The surface we are looking at is a patch of strands and adjoining loops on a bacterial enzyme, 4-hydroxy-4-methyl-2-oxoglutarate aldolase. It presents a tyrosine ring, several prolines and stretches of exposed backbone, and it is covered by a nanobody of 119 residues. Every structure here, and every verdict on whether a change helps or hurts binding, is computed rather than measured.

Here is the target: MTETSIAMPEETICTADLSDAYSDELAYLGLAFRDFGKRSAFSGPIVTLDTFEDNGALRELLETKGDGQVIVVDGHGSTRCALLGGNLGELAEANGWYGIVINGFVRDTLELAEANVGIKALGTHPKKSLKRGVGAINVPLRIDGINIYPGAWLYADADGVIIAPQKLK

And here is the starting nanobody: EVQLVESGGGLVQAGGSLRLFCAASGFAVRYYITAWLRQAPGKRREWVALILPDGKKNYAKSVKDRFTISRDNAKNTVSLQMNSLKPEDTAIYFCAKEDLGWGDEDDSWGQGTQVTVSS

The two are predicted to dock like this:
Amino acid sequence: MTETSIAMPEETICTADLSDAYSDELAYLGLAFRDFGKRSAFSGPIVTLDTFEDNGALRELLETKGDGQVIVVDGHGSTRCALLGGNLGELAEANGWYGIVINGFVRDTLELAEANVGIKALGTHPKKSLKRGVGAINVPLRIDGINIYPGAWLYADADGVIIAPQKLK
Amino acid sequence: EVQLVESGGGLVQAGGSLRLFCAASGFAVRYYITAWLRQAPGKRREWVALILPDGKKNYAKSVKDRFTISRDNAKNTVSLQMNSLKPEDTAIYFCAKEDLGWGDEDDSWGQGTQVTVSS
């Protein structure tokens, strides 16, 4: 294992195939996500963030080692500001985060497209969020009727986002 | 039929310890996320601890390093060791089978066990 690798390992992820194989064990996050990062296919163990119009805790989390983890951010669908911009996308790649899935909005889309990280969000907004650092890391989330637990697994591609209670296979 | 029965609650002095037990039937705890939640008088139910099928554990910030969740697959039980108890830990504690997206019914958790921590 290379000690300095920050690149996401190449794996074939096909959520439709996973659904066909495991459907009774999965939850499906049915929000109309758009892909913003360089990758639309990604997977990993989940770190959760519950926040509202404030991305201070998201920055704090992204400053730590990602170790191939995926962040699920519940921004409660707020359309009033962006929770993620180009600087945080770059930070996520640099620290080995494999993906970020946001119930909320992003900005700096041209910069985000250059980050080798999966980024799914509901859309874009040019206004930045507050940076007071409020929010709760690694708490259970409830988004779109789906319970999302820290330590569970997320699988994503262009077709969607699925959640499993443990790594599939 | 899924059933969860909590036990082990009681009255304890601040600084003391209790161990809660959750007896599960109708499903095997080793294949599901199970959790402890609590509800203090006049407050919303809050998550306390969870254990995933692969054994990974997560805790609410307020109880981390004081509480330990564990699972006994042979007995089909989940337990919560509570140390260094504080008056603010006073609540009814519930054991739950956590469904990923279908848990809008309350029939996936038990009746609860009262924990009272006196100062």

Numbering runs sequentially along each chain, with no antibody scheme. At the outset, the binder's I33 in CDR1, L50 in CDR2, and E98 and L100 in CDR3 gather around target Y149. Each variant is made from the best design so far, which we call the baseline, and is compared with it.

The N58Q/E98V variant is predicted to bind the target far worse. In the baseline, N58 in CDR2 hydrogen bonds to the backbone of target P150, and E98 hydrogen bonds to target Y149. Glutamine moves the amide farther out, and valine has no polar side chain to offer the tyrosine. The variant finds no reliable placement, and either change could be responsible.

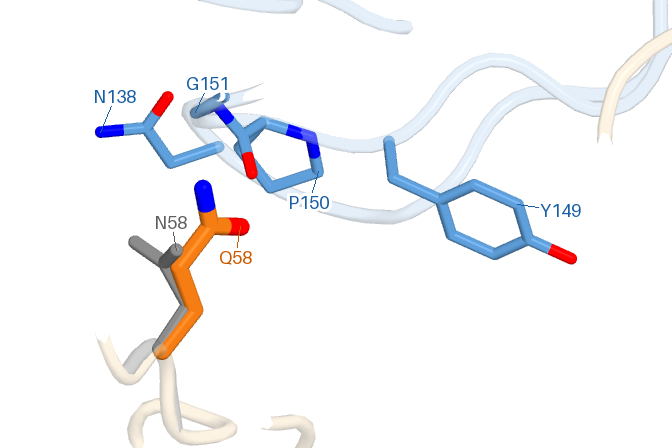
N58Q is overlaid on the baseline pose near target P150 and G151, with the old side chain gray, the new one orange and target residues blue. Each close-up shows one of several predicted models, with close polar atoms joined by dashes; a bond that most other predictions lack is treated as absent in the text.

Were the binder to take on I33R/D99E, the expected result would be a large loss of binding. I33 lies against target Y149 and P165, while D99 in CDR3 bonds through its backbone to target N147. A long, charged arginine plausibly fits badly against those rings, though we have no dependable model of the new contacts.

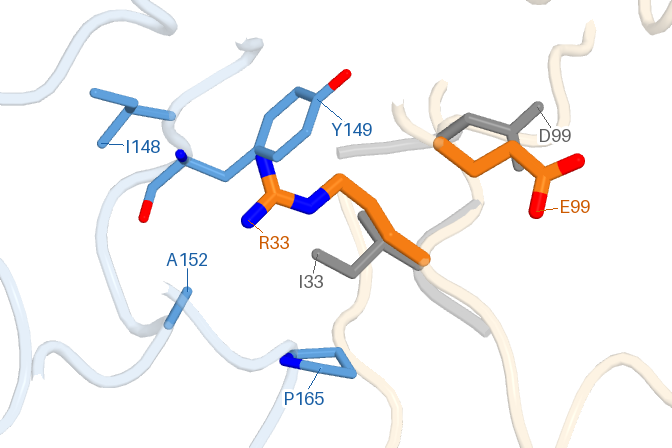
I33R/D99E is overlaid on the baseline pose, with target Y149, A152 and P165.

The L52T/E98I variant is likely, by this computation, to bind much less tightly than the baseline. L52 in CDR2 covers target G151 and A152, and threonine is shorter and more polar. Isoleucine, meanwhile, cannot keep the glutamate's hydrogen bond to target Y149. With both changes, the binder's position becomes uncertain.

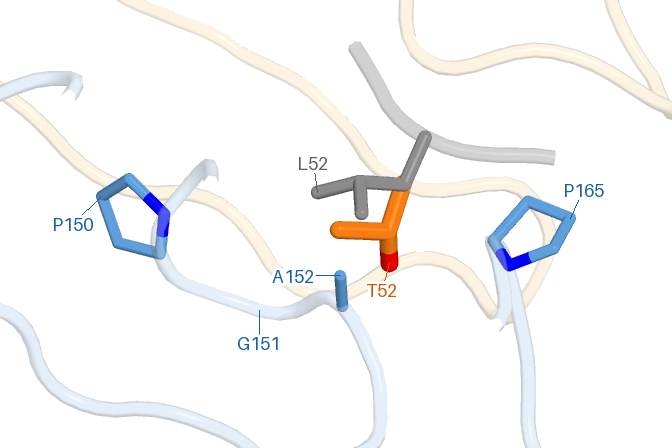
L52T is shown beside target G151 and A152.

Versus the baseline, N58V/D99E is predicted to bind better. V58 gives up the hydrogen bond to target P150 but still rests on that proline, a reasonable partner for a small nonpolar side chain. E99 keeps the backbone bond to target N147. We cannot divide the credit, but seeing D99E tolerated here points to arginine as the trouble in I33R/D99E. Both substitutions enter the baseline.

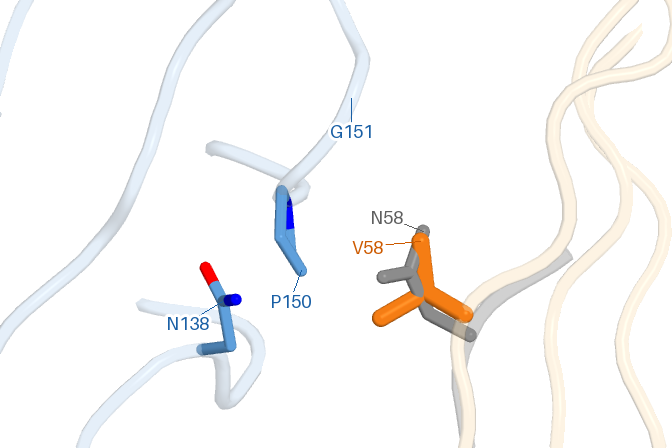
N58V is shown with target N138, P150 and G151.

The I33V/E98L variant binds far worse in the prediction, with no trustworthy arrangement of the complex. Valine trims the side chain that meets target Y149 and P165, and leucine removes the hydrogen bond to that tyrosine. Nonpolar bulk seems a poor stand-in for E98, although the glutamate has never changed alone.

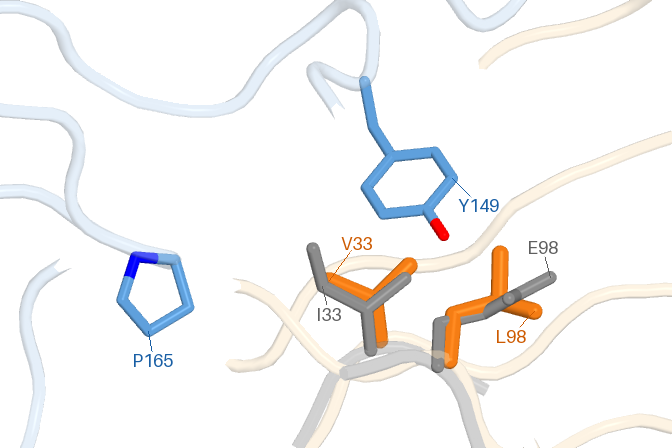
I33V/E98L is shown against target Y149 and P165.

If the binder took on I33L/L100V, we would expect a steep loss of binding. In this baseline, I33 touches target Y149 and P165, and L100 touches those residues and A164. Both substitutions stay hydrophobic, yet no convincing complex emerges. The suggestion is that reach and branching matter here as well as greasiness.

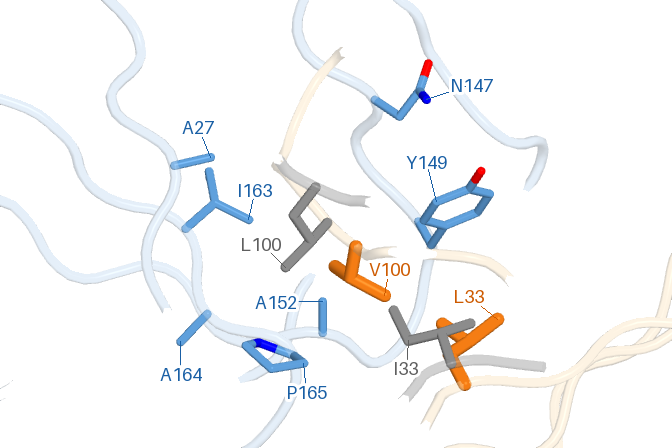
I33L/L100V is shown among target A27, Y149, A164 and P165.

The L50M/L52Y variant is modelled as binding much less tightly than the baseline. L50 sits on target Y149 and P150, and L52 on target G151 and A152. Methionine is more flexible than leucine, and tyrosine is larger. Either might disturb a close fit, but the new contacts cannot be read with confidence.

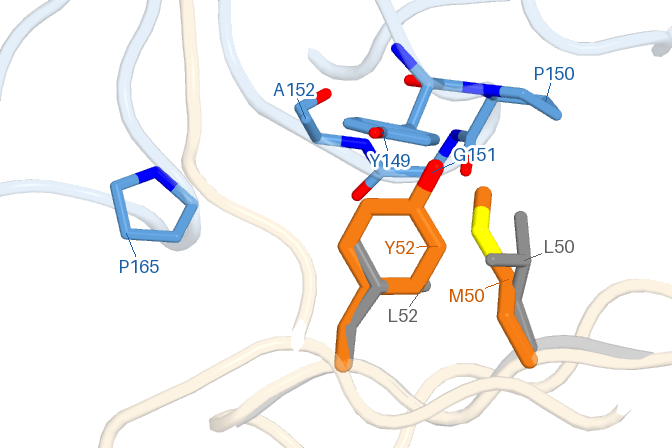
L50M/L52Y is overlaid on the baseline pose along target Y149 through A152.

Against the baseline, V58I/D107W is computed to bind far worse. V58 leans on target P150, while D107 in CDR3 only grazes target N147 and Y149. Both side chains grow, the second considerably, and a negative charge disappears. Crowding is one possible reason that the binder no longer settles into a definite position.

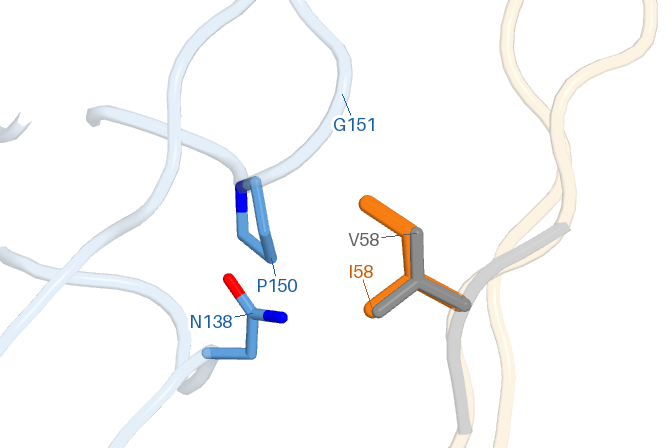
V58I is overlaid on the baseline pose next to target P150.

The L52F/G103E variant is predicted to bind the target far worse, again without a credible placement. Phenylalanine puts a rigid ring where leucine meets target G151 and A152. G103 in CDR3 just brushes target R142 and G145. A glutamate near that arginine may sound attractive, but glycine allows backbone shapes that the loop could need.

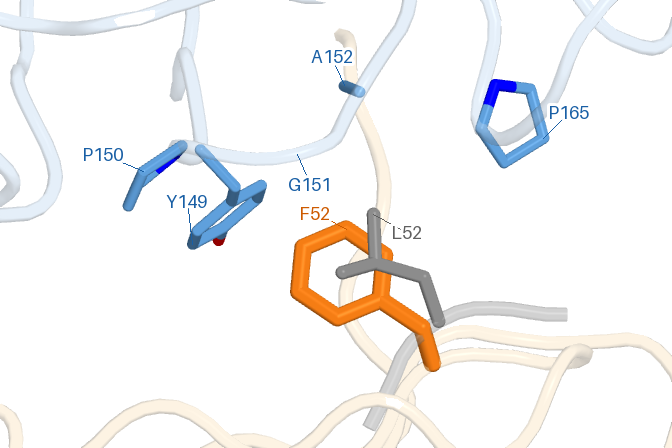
L52F is shown with target Y149, G151 and A152.

Were the binder to adopt L50V/G101F, the computed result would be a loss of binding, though a less severe one. The shorter V50 keeps target Y149 but loses P150. In CDR3, G101 only skims target G145 and I146, whereas F101 reaches target A27. Whatever that new contact is worth, the pair falls short, and the baseline stands.

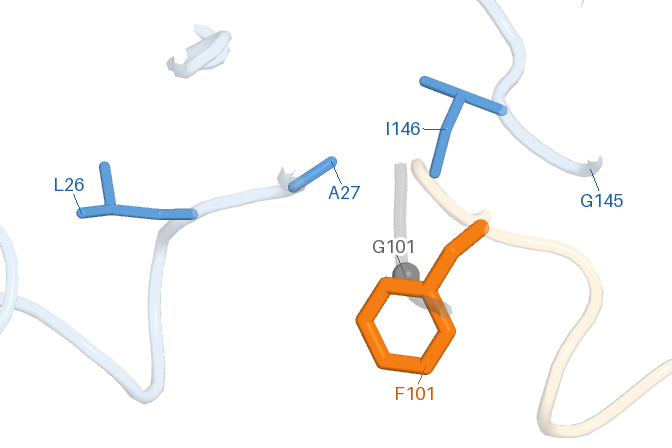
G101F is shown with target L26, A27, G145 and I146.

The G101N/W102Y variant is expected to bind far more tightly than the baseline. Beforehand, these CDR3 residues hardly engage the target, with W102 making only glancing contact with target I146. Now N101 hydrogen bonds to the backbone of target L26 and touches A27. Y102 lies along target R142, G145, I146 and N147 and hydrogen bonds to the backbone of G145, in part through its own backbone. The binder's L100 also regains the contact with target A27 that it has in the starting design. The loop appears to seat better as a whole, so neither substitution gets sole credit. We carry both forward.

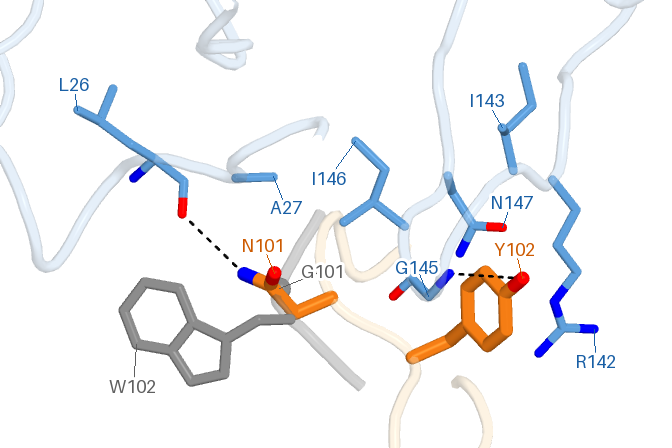
G101N/W102Y is shown with the previous binder overlaid on the new pose, near target L26, A27, R142 and G145 through N147.

Versus this new baseline, I33E/E98V is predicted to bind far worse. A charge replaces the hydrocarbon against target Y149 and P165, and the glutamate that bonds to the tyrosine is removed. No clear binding arrangement survives, which suggests that these acidic and nonpolar roles cannot simply trade places.

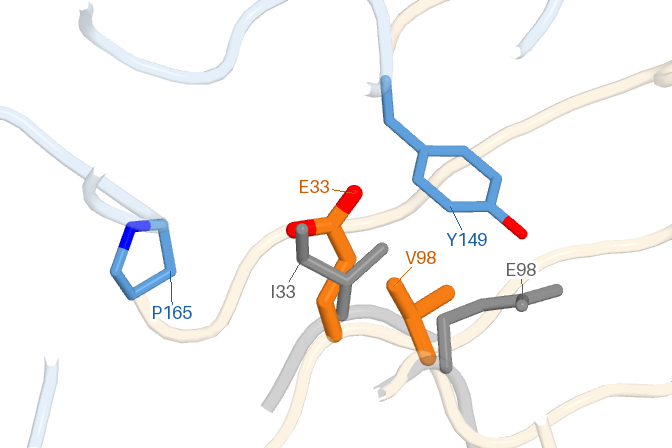
I33E/E98V is shown beside target Y149 and P165.

The L52F/N101D variant binds the target far worse in the model. F52 keeps target G151 and A152 and even adds Y149. D101, however, loses the bond to target L26 and the contact with A27, touching I146 instead. Asparagine can donate a hydrogen bond to a backbone carbonyl and charged aspartate cannot, which may explain the loss. But L52F has appeared in a losing pair before, so it remains a suspect too.

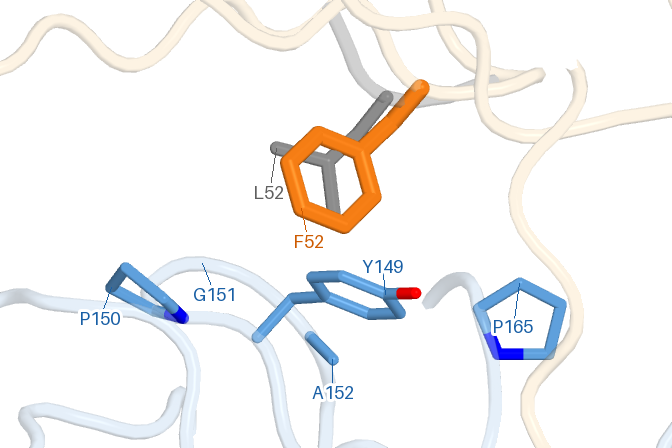
L52F is shown alongside target Y149 through A152 and P165.

Were the binder to take on L52N/L100E, the prediction would be a large drop in binding. L52 covers target G151 and A152, and L100 nestles against target A27, Y149 and A164 while its backbone pairs with N147. The variant cannot be placed reliably. Burying an amide and a charge on such nonpolar surfaces probably costs them their water with little in return.

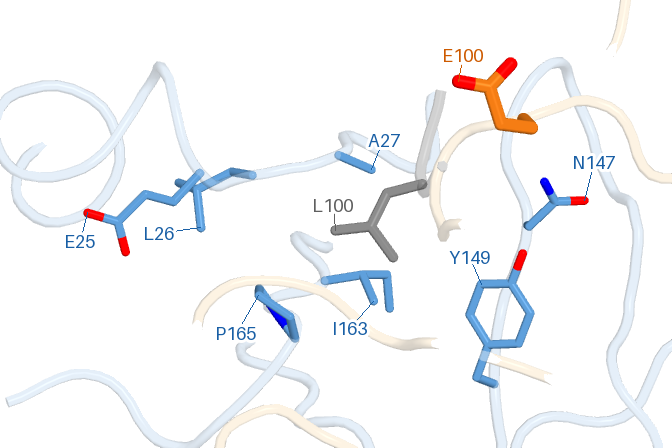
L100E is overlaid on the baseline pose near target A27, N147 and Y149.

The I33M/G103S variant is expected to bind less tightly than the baseline. M33 touches target Y149 and P165 just as isoleucine does, and S103 loses the glycine's faint contact with target G145. These contacts do little to explain the result.

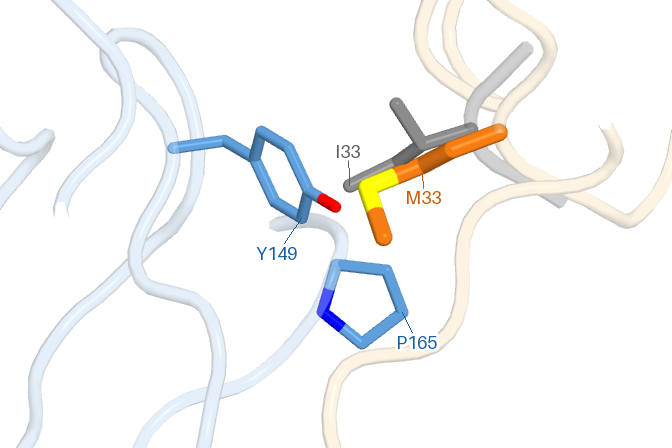
I33M is shown against target Y149 and P165.

That leaves N58V/D99E/G101N/W102Y as the best design overall, with a confidently modelled interface and far better predicted binding than the starting nanobody.

Its sequence is: EVQLVESGGGLVQAGGSLRLFCAASGFAVRYYITAWLRQAPGKRREWVALILPDGKKVYAKSVKDRFTISRDNAKNTVSLQMNSLKPEDTAIYFCAKEELNYGDEDDSWGQGTQVTVSS

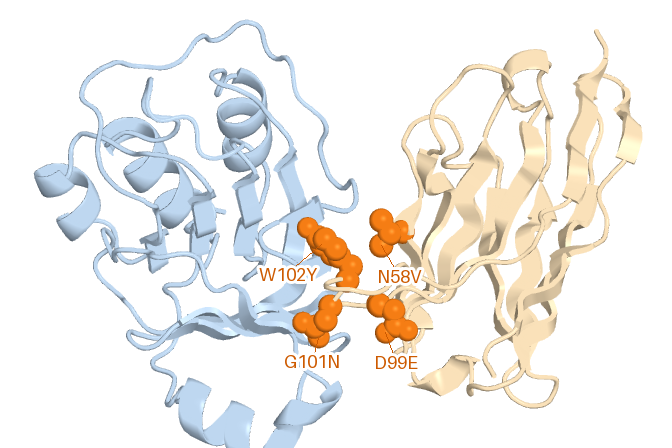
The whole final complex is shown with the target pale blue, the binder pale orange and the side chains of N58V/D99E/G101N/W102Y as orange spheres.

So what does this target want from a binder? Because the substitutions all come in pairs, our reading of any single position is an inference. Around target Y149, the predictions favor aliphatic side chains of particular shapes, namely the binder's I33, L50 and L100, with E98 supplying a hydrogen bond. Nearby, they favor L52 over target G151 and A152, and a compact V58 on target P150. The binder's W47 and P53 add packing, though neither is varied.

In CDR3, the predictions favor a loop that engages the target's exposed backbone. E99 and L100 bond through their main chain to target N147, the neutral amide of N101 reaches target L26, and Y102 lies along the stretch around target G145.

They disfavor variants that make binder position 98 nonpolar, put a charge at 33, 100 or 101, replace G103, or reshape the residues at 33, 50, 52 and 100, even conservatively. The best-predicted binder keeps that closely fitted center and builds hydrogen bonds to the target backbone beside it.